The target is an NmrA family NAD(P)-binding protein from Enterobacterales.

Target sequence: MPGMGHFDSKSRIEEYIRSLPIAATITRPASFMEMMLLPGMGLNTGVFTFFMHRDQPMQMIALDDLGRINAEILCHPERYAGQALELSGQSITGEELECAFSLAAGRPIRYQRFSEELLANNLFLKKLTELVDNGVVAGIADIPALEREFGPMLTLKEWLKGAGKAPFDAALNMATADIGVGSG

Starting minibinder: MSKKPVFIAVYPDGFGRSLVVLLPGEKDAKEVVELVKKEMESEPEELKKLAEEALEKIKKEYEKLEKERQ

Here is the predicted structure of the unmutated complex.
């Protein structure tokens, strides 16, 4: 069915919740930093490929911050009842991703945008890229306000030095040793 | 022991629109949690695992904070 992506599903879920006789709290976290470490994103090849232009920002959040903030909200339901909050720890560009990954890896990791050829053959990715270009999915969280209310948030560089280090190292080396099947 | 009428559903939007829902009330919350699970069935397994990680981090932090408040 056209238009039945996960994008539409979230809107329907929020509408349904608002129809209920309860004062639910909704949080809308930005992209998870952990998502960038998934297989297929390119870290193991030395080239990370994503949506933003090199100078175009998108908001991100580490799951540790997401967990901490949502738990605090759950502890104060009267304060947050009926609210929807945008959550993010850092607004980061493709160039800044390149810098953070290269520093954490100790070697160059290049950043590039999805190619026009790829997007021409993948309608879903093309649609998402257009939304990124229009700023619709870049994120609108007020990071300074969040830090005043909930405390400091992790940047990508800080996250990669801490909880993100082990999974980042694993993503860098994923299948590279296995793919080195030139010996057999 | 009073019930903890809080339910949490996480729906990762791999690219900037993840959804976390904090629900009081057991009956309505279960329906929302099941709706979210159903809507997530078509998502890649790796994103579903991230949603589970997010959910577990929220629960762990919440349990810690609740103990500190007692």
């Amino acid at each position: 069915m056209p238009g039945m992506g996960h994008f539409d599903s979230k809107s329907r879920i929020e509408e349904y919740i608002r129809s209920l006789p309860i004062a639910a709290t909704i949080t809308r976290p930005a992209s998870f930093m952990e998502m960038m470490l998934l297989p297929g994103m390119g870290l193991n090849t030395g080239v990370f490929t994503f949506f933003m232009h090199r100078d175009q920002p998108m908001q991100m959040i580490a799951l540790d911050d997401l967990g901490r903030i949502n738990a605090e909200i759950l502890c104060h339901p009267e304060r947050y009842a009926g609210q929807a909050l945008e959550l993010s720890g850092q607004s980061i560009t493709g160039e800044e991703l390149e810098c953070a990954f290269s520093l954490a890896a100790g070697r160059p990791i290049r950043y590039q945008r999805f190619s026009e050829e790829l997007l021409a053959n993948n309608l879903f990715l093309k649609k998402l890229t257009e939304l990124v270009d229009n700023g619709v999915v870049a994120g609108i969280a007020d990071i300074p306000a969040l830090e005043r209310e909930f405390g400091p948030m992790l940047t990508l560089k800080e996250w990669l030095k801490g909880a993100g280090k082990a999974p980042f190292d694993a993503a860098l080396n994923m299948a590279t040793a296995d793919i080195g099947v030139g010996s057999g | 022991m009073s019930k903890k009428p809080v339910f949490i559903a996480v729906y990762p939007d791999g690219f900037g629109r993840s959804l976390v829902v904090l629900l009081p009330g057991e009956k309505d919350a279960k329906e929302v949690v099941e709706l979210v699970k159903k809507e997530m069935e078509s998502e890649p397994e790796e994103l579903k695992k991230l949603a589970e990680e997010a959910l577990e981090k929220i629960k762990k932090e919440y349990e810690k904070l609740e103990k500190e408040r007692q």

All the structures and binding effects we discuss are computed predictions, with nothing measured at the bench.

## Mutant 1: V6L/E43F

We begin with V6L/E43F, and predicted binding is essentially unchanged. In one binder loop, V6 only grazes target L74, and the longer leucine settles against it. In another, E43 hydrogen-bonds to target H6, whereas phenylalanine finds no lasting partner. A gain and a loss may cancel, or neither may matter much. The starting design remains the current lead.

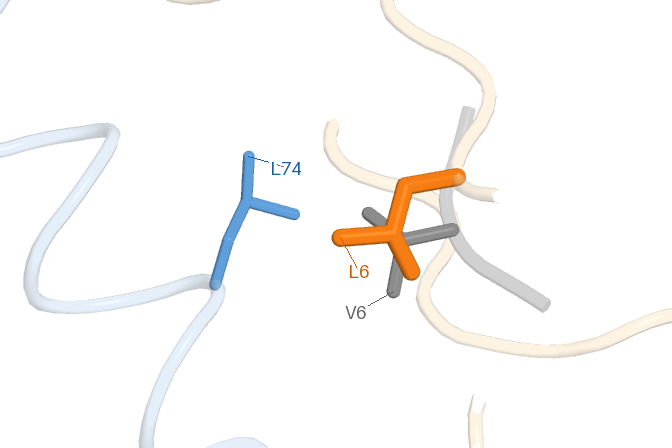
V6L beside target L74, with the old side chain in gray, the new one in orange and the target residue in blue. Each close-up shows one of several predicted models, with close polar atoms joined by dashes; the text goes by what most predictions agree on, which may be fewer bonds.

## Mutant 2: V32F

With V32F, predicted affinity falls. V32, in the binder's first helix, rests against target Y16 and I17. Phenylalanine keeps both and reaches target I13, but binder V36 and E39 lose touch with I13, and binder I8 leaves target L74. The ring seems to win its place by displacing its neighbours, so we keep valine.

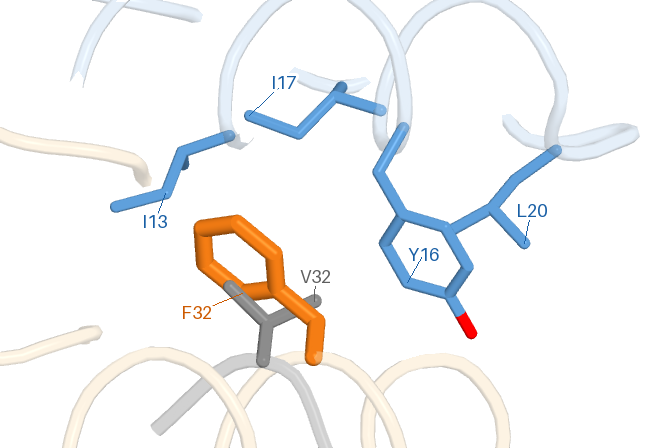
V32F with target I13, Y16, I17 and L20.

## Mutant 3: P24Y/L47I

Next comes P24Y/L47I, which ranks better and becomes the current lead. Look at the loop after the binder's second strand, where P24 touches target I22. Proline has no backbone NH to donate. Tyrosine does, and its backbone now pairs with that of target A23. It also hydrogen-bonds to target T25 and the backbone of I73, and nestles among A23, A24, T25, L74, P77 and A81.

Meanwhile, in the binder's second helix, I47 meets target M35, where L47 had no regular partner. The tyrosine is the tempting explanation, but the mutations arrive together, so we cannot divide the credit.

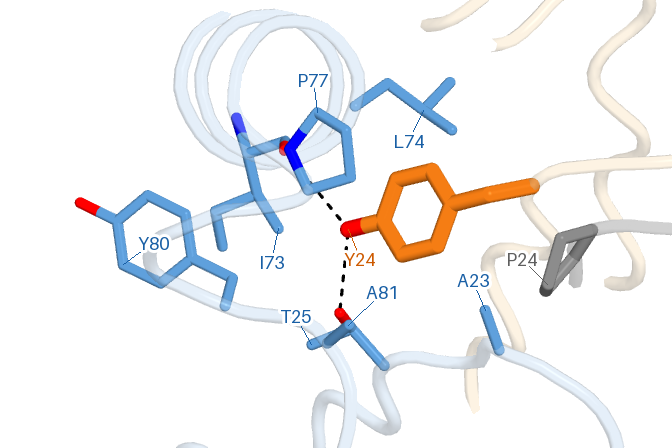
P24Y among target A23, T25, I73, L74, P77, Y80 and A81.

## Mutant 4: L22T/E61D

L22T/E61D is expected to reduce affinity, and we leave it behind. On the binder's second strand, L22 lies against target T25, N70, I73 and L74. The smaller, more polar threonine retains only L74 and the backbone pairing with T25, and binder Y24 loses its hold on target I73 and L74. In the second helix, E61 lies along target G67 and R68; aspartate stays by G67 and hydrogen-bonds to the R68 backbone. Thinner hydrophobic contact at position 22 is a plausible cause, though not an isolated one.

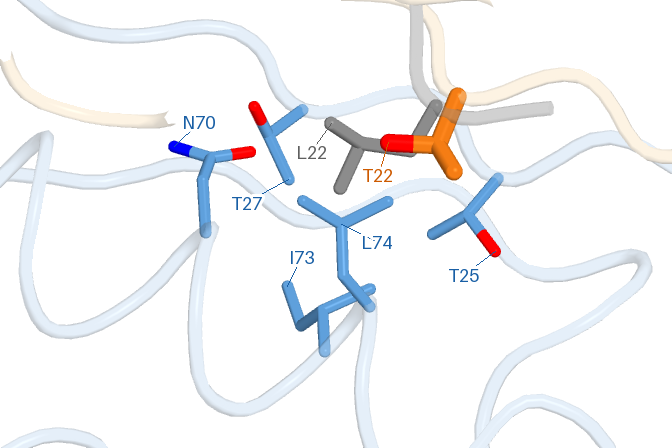
L22T with target T25, T27, N70, I73 and L74.

## Mutant 5: K48R

K48R ranks about the same as the current lead, which stays. Neither lysine nor arginine engages the target consistently from this spot on the binder's second helix, so swapping one positive side chain for another presumably leaves the interface alone.

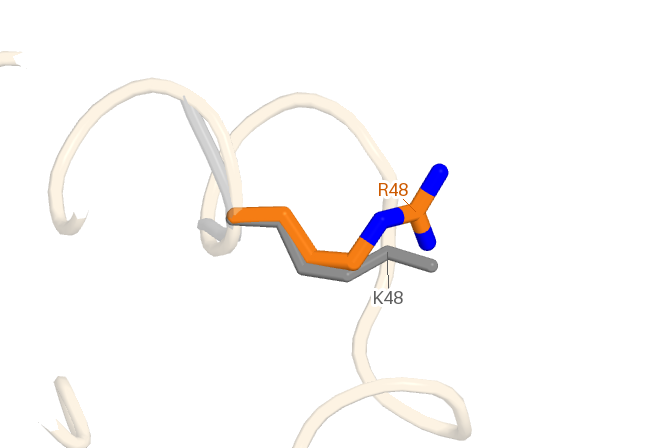
K48R, with no target residue near enough to be drawn.

## Mutant 6: V20Y

Now take V20Y: predicted affinity falls sharply. V20, on the binder's second strand, pairs with the backbone of target T27 and touches P29. Tyrosine does the same and adds target F32 and L66. But notice the surroundings: binder V6 and I8 give up target L74 as binder F7 moves onto it, and binder Y11 loses target I13. This suggests that the ring is too bulky to fit without shifting the neighbouring strand. Valine stays.

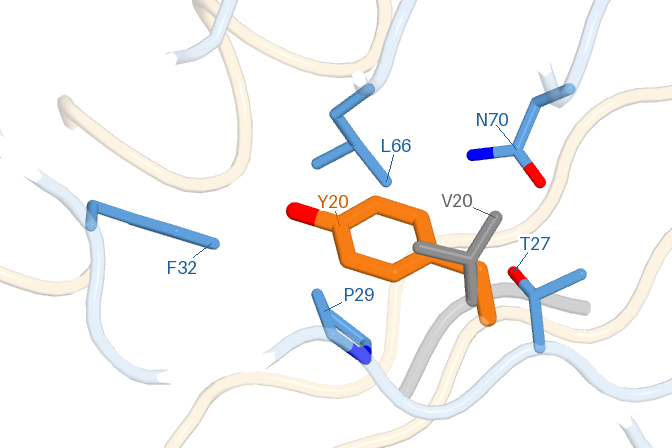
V20Y with target T27, P29, F32, L66 and N70.

## Mutant 7: E39D

For E39D, predicted binding is reduced, so we keep glutamate. From the binder's first helix, E39 hydrogen-bonds to target S9 and leans on I13. Aspartate preserves the charge and the hydrogen bond but, being a methylene shorter, no longer reaches I13. That lost nonpolar contact may be the cost.

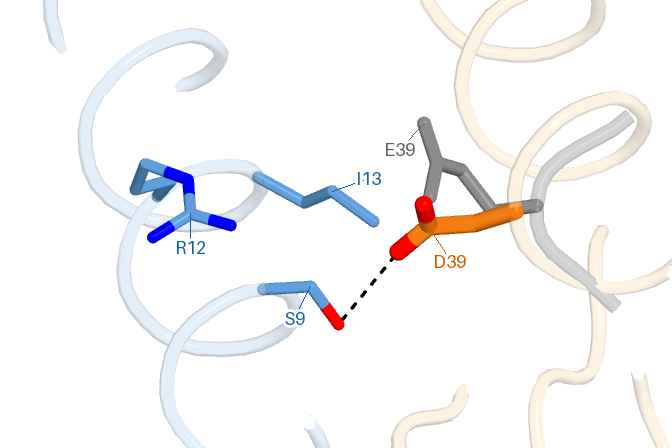
E39D near target S9, R12 and I13.

## Mutant 8: P12L

Predicted affinity rises with P12L, and we carry it forward in the current lead. On the binder's first strand, proline touches target F32, while leucine covers both F32 and M35. Nearby, binder R17 gains hydrogen bonds to the backbone of target H6 and F7, although binder D13 loses its salt bridge to target K10. A longer hydrophobic side chain probably suits this greasy patch, and removing proline may also let the strand settle.

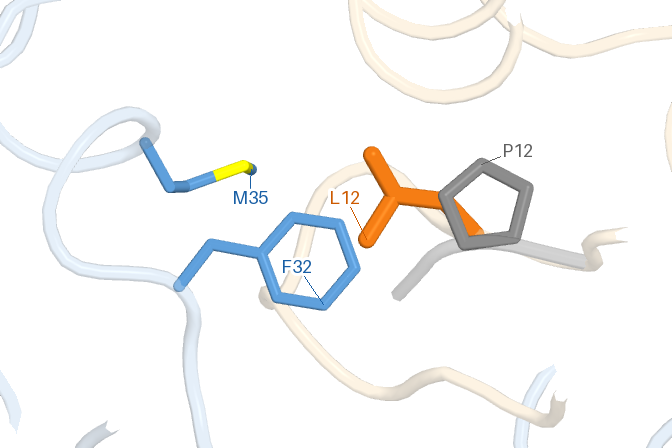
P12L beside target F32 and M35.

## Mutant 9: L22V/L50F

L22V/L50F ranks far worse and is set aside. Like threonine earlier, valine at binder position 22 keeps the backbone pairing and target L74 but gives up leucine's snug fit against T25, N70 and I73. Once again, binder Y24 loses target L74. In the second helix, replacing L50 with phenylalanine trades target F32 for L38 while retaining E34 and M35. Either mutation could be responsible, though both mutants that shorten L22 have now ranked lower.

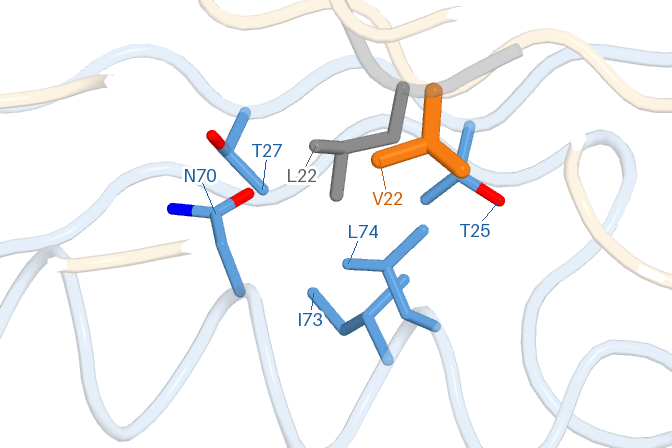
L22V with target T25, T27, N70, I73 and L74.

## Mutant 10: Y11F

Y11F leaves predicted binding about where it was, and the current lead stands. On the binder's first strand, either ring lies against target S9, K10 and I13. Removing the hydroxyl takes away a hydrogen bond to the backbone of target H6, so we can infer that this bond adds little.

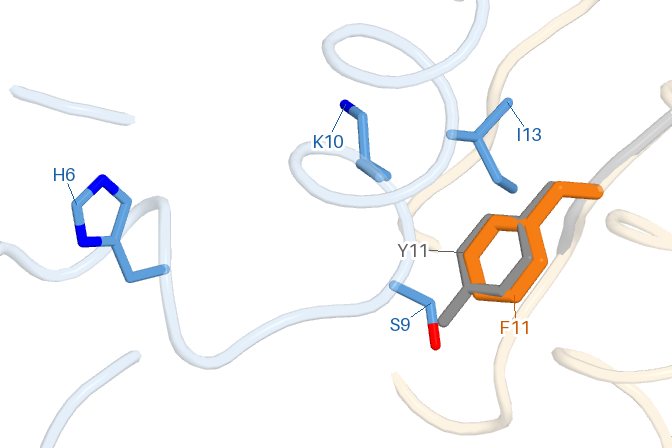
Y11F with target H6, S9, K10 and I13.

## Mutant 11: L23M

With L23M, we see no real change in predicted affinity, and leucine is retained. At the end of the binder's second strand, leucine and methionine both touch target I22. The site appears content with either of these similarly sized hydrophobic side chains.

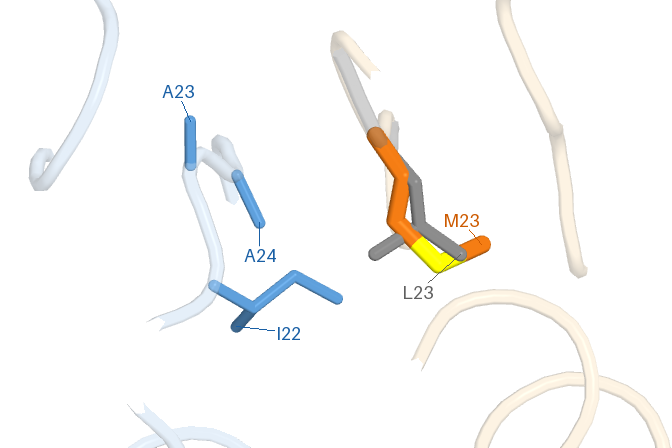
L23M alongside target I22, A23 and A24.

## Mutant 12: R17I

R17I ranks roughly level with the current lead and is not adopted. R17, on the binder's second strand, hydrogen-bonds to the backbone of target H6 and F7 and lies against F7 and K10. Isoleucine keeps only the nonpolar contact with F7. However, binder D13 picks up a hydrogen bond to target H6, which may offset the loss.

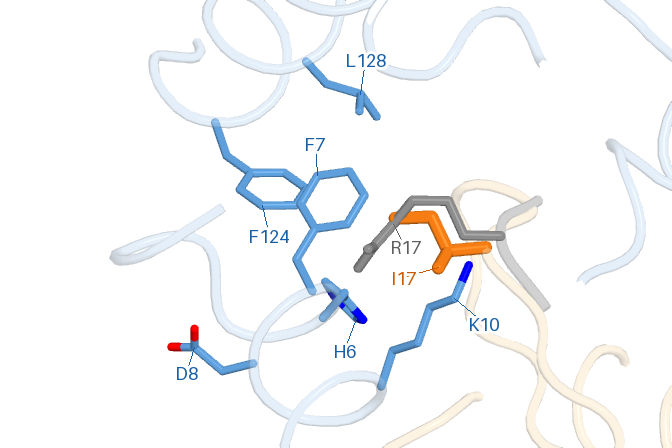
R17I with target H6, F7, D8, K10, F124 and L128.

## Mutant 13: E46R

E46R reverses a charge, and predicted binding is effectively unchanged. In the binder's second helix, E46 merely brushes target L38, and arginine makes no persistent contact. Charge seems to count for little at this edge of the interface. We continue with glutamate.

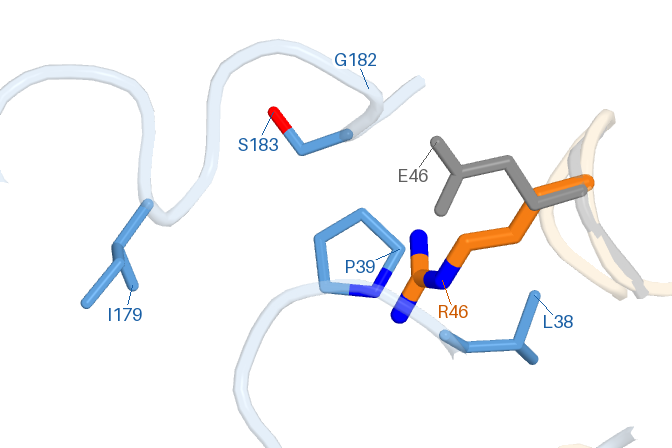
E46R with target L38, P39, I179, G182 and S183.

## Mutant 14: L12E

L12E lowers predicted affinity, so leucine stays. Glutamate on the binder's first strand still touches target F32 but loses M35, and binder L50 comes away from F32. Recall that proline also missed M35. Both results point toward covering this patch with a nonpolar side chain, and a carboxylate probably pays an extra price for shedding water here.

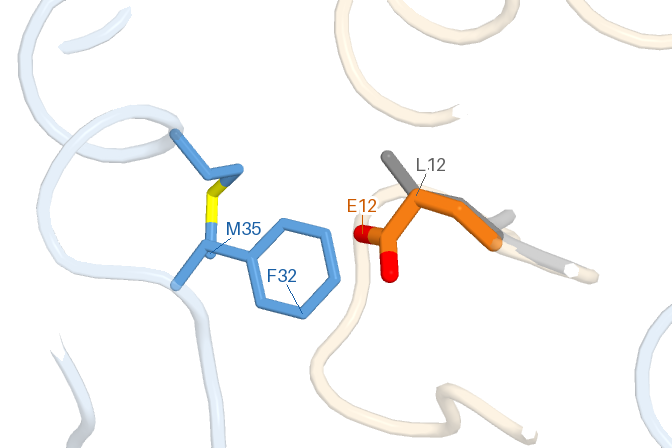
L12E beside target F32 and M35.

## Mutant 15: E39L/K57R

For E39L/K57R, predicted affinity holds about steady, and the current lead is kept. Leucine at binder position 39 gives up the hydrogen bond to target S9 and the salt bridge that E39 makes with target R12 in this lead, yet still touches S9 and I13. In the second helix, R57 behaves like lysine, resting on target L63 and forming a salt bridge with D64. Set beside E39D, this suggests that reaching I13 matters more than charge, although K57R could mask a cost.

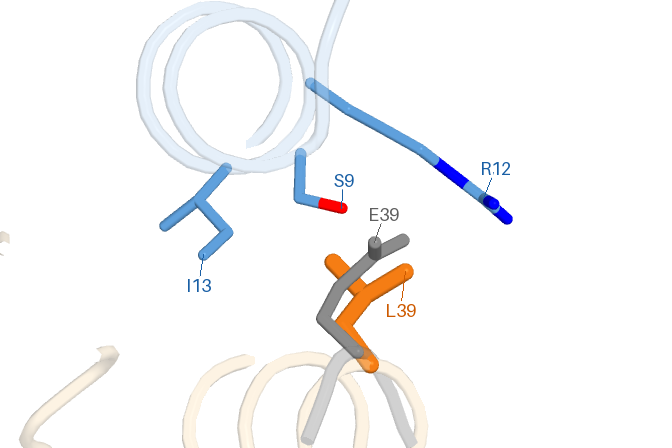
E39L near target S9, R12 and I13.

## What this target wants

Our best design carries P12L/P24Y/L47I. It ranks far better than the start, and its interface is predicted with confidence.

Its sequence: MSKKPVFIAVYLDGFGRSLVVLLYGEKDAKEVVELVKKEMESEPEEIKKLAEEALEKIKKEYEKLEKERQ

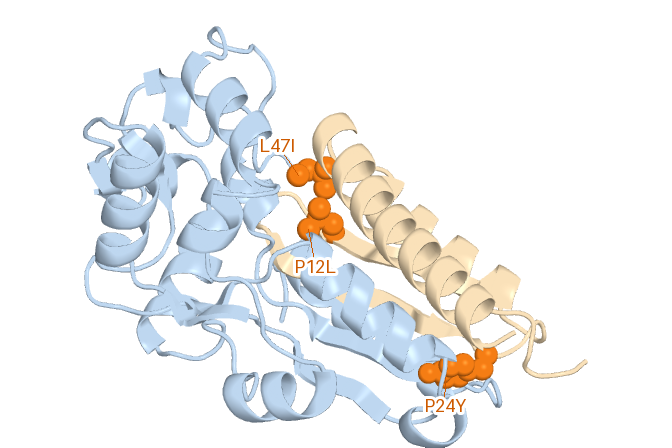
The whole final complex, with the target in pale blue, the binder in pale orange and the side chains of P12L/P24Y/L47I as orange spheres.

So what should we take away? The predictions favor a binder strand that pairs with the target's backbone, binder V20 with T27 and L22 with T25, continued by Y24 with A23. Along it, they favor a compact side chain at 20, a leucine reaching target I73 and L74 at 22, and a tyrosine offering both a ring and hydrogen bonds at 24. Remember that positions 22 and 24 were only changed in double mutants, with Y24 arriving alongside I47.

Over target F32 and M35, the preferred design places aliphatic side chains at binder positions 12 and 50, with the clearest evidence for L12. Against the target helix bearing I13, Y16 and I17, it has an aromatic ring at 11, a small hydrophobic residue at 32, and a side chain at 39 that can touch I13. Either lysine or arginine serves at 57, opposite target D64, and positions 17, 23, 46 and 48 tolerate the swaps we saw.

The predictions argue against large rings at binder positions 20 and 32, a negative charge at 12, aspartate at 39 and, less certainly, a shorter side chain at 22 or phenylalanine at 50. They favor filling the target's hydrophobic patches with side chains that fit without pushing their neighbours off the surface.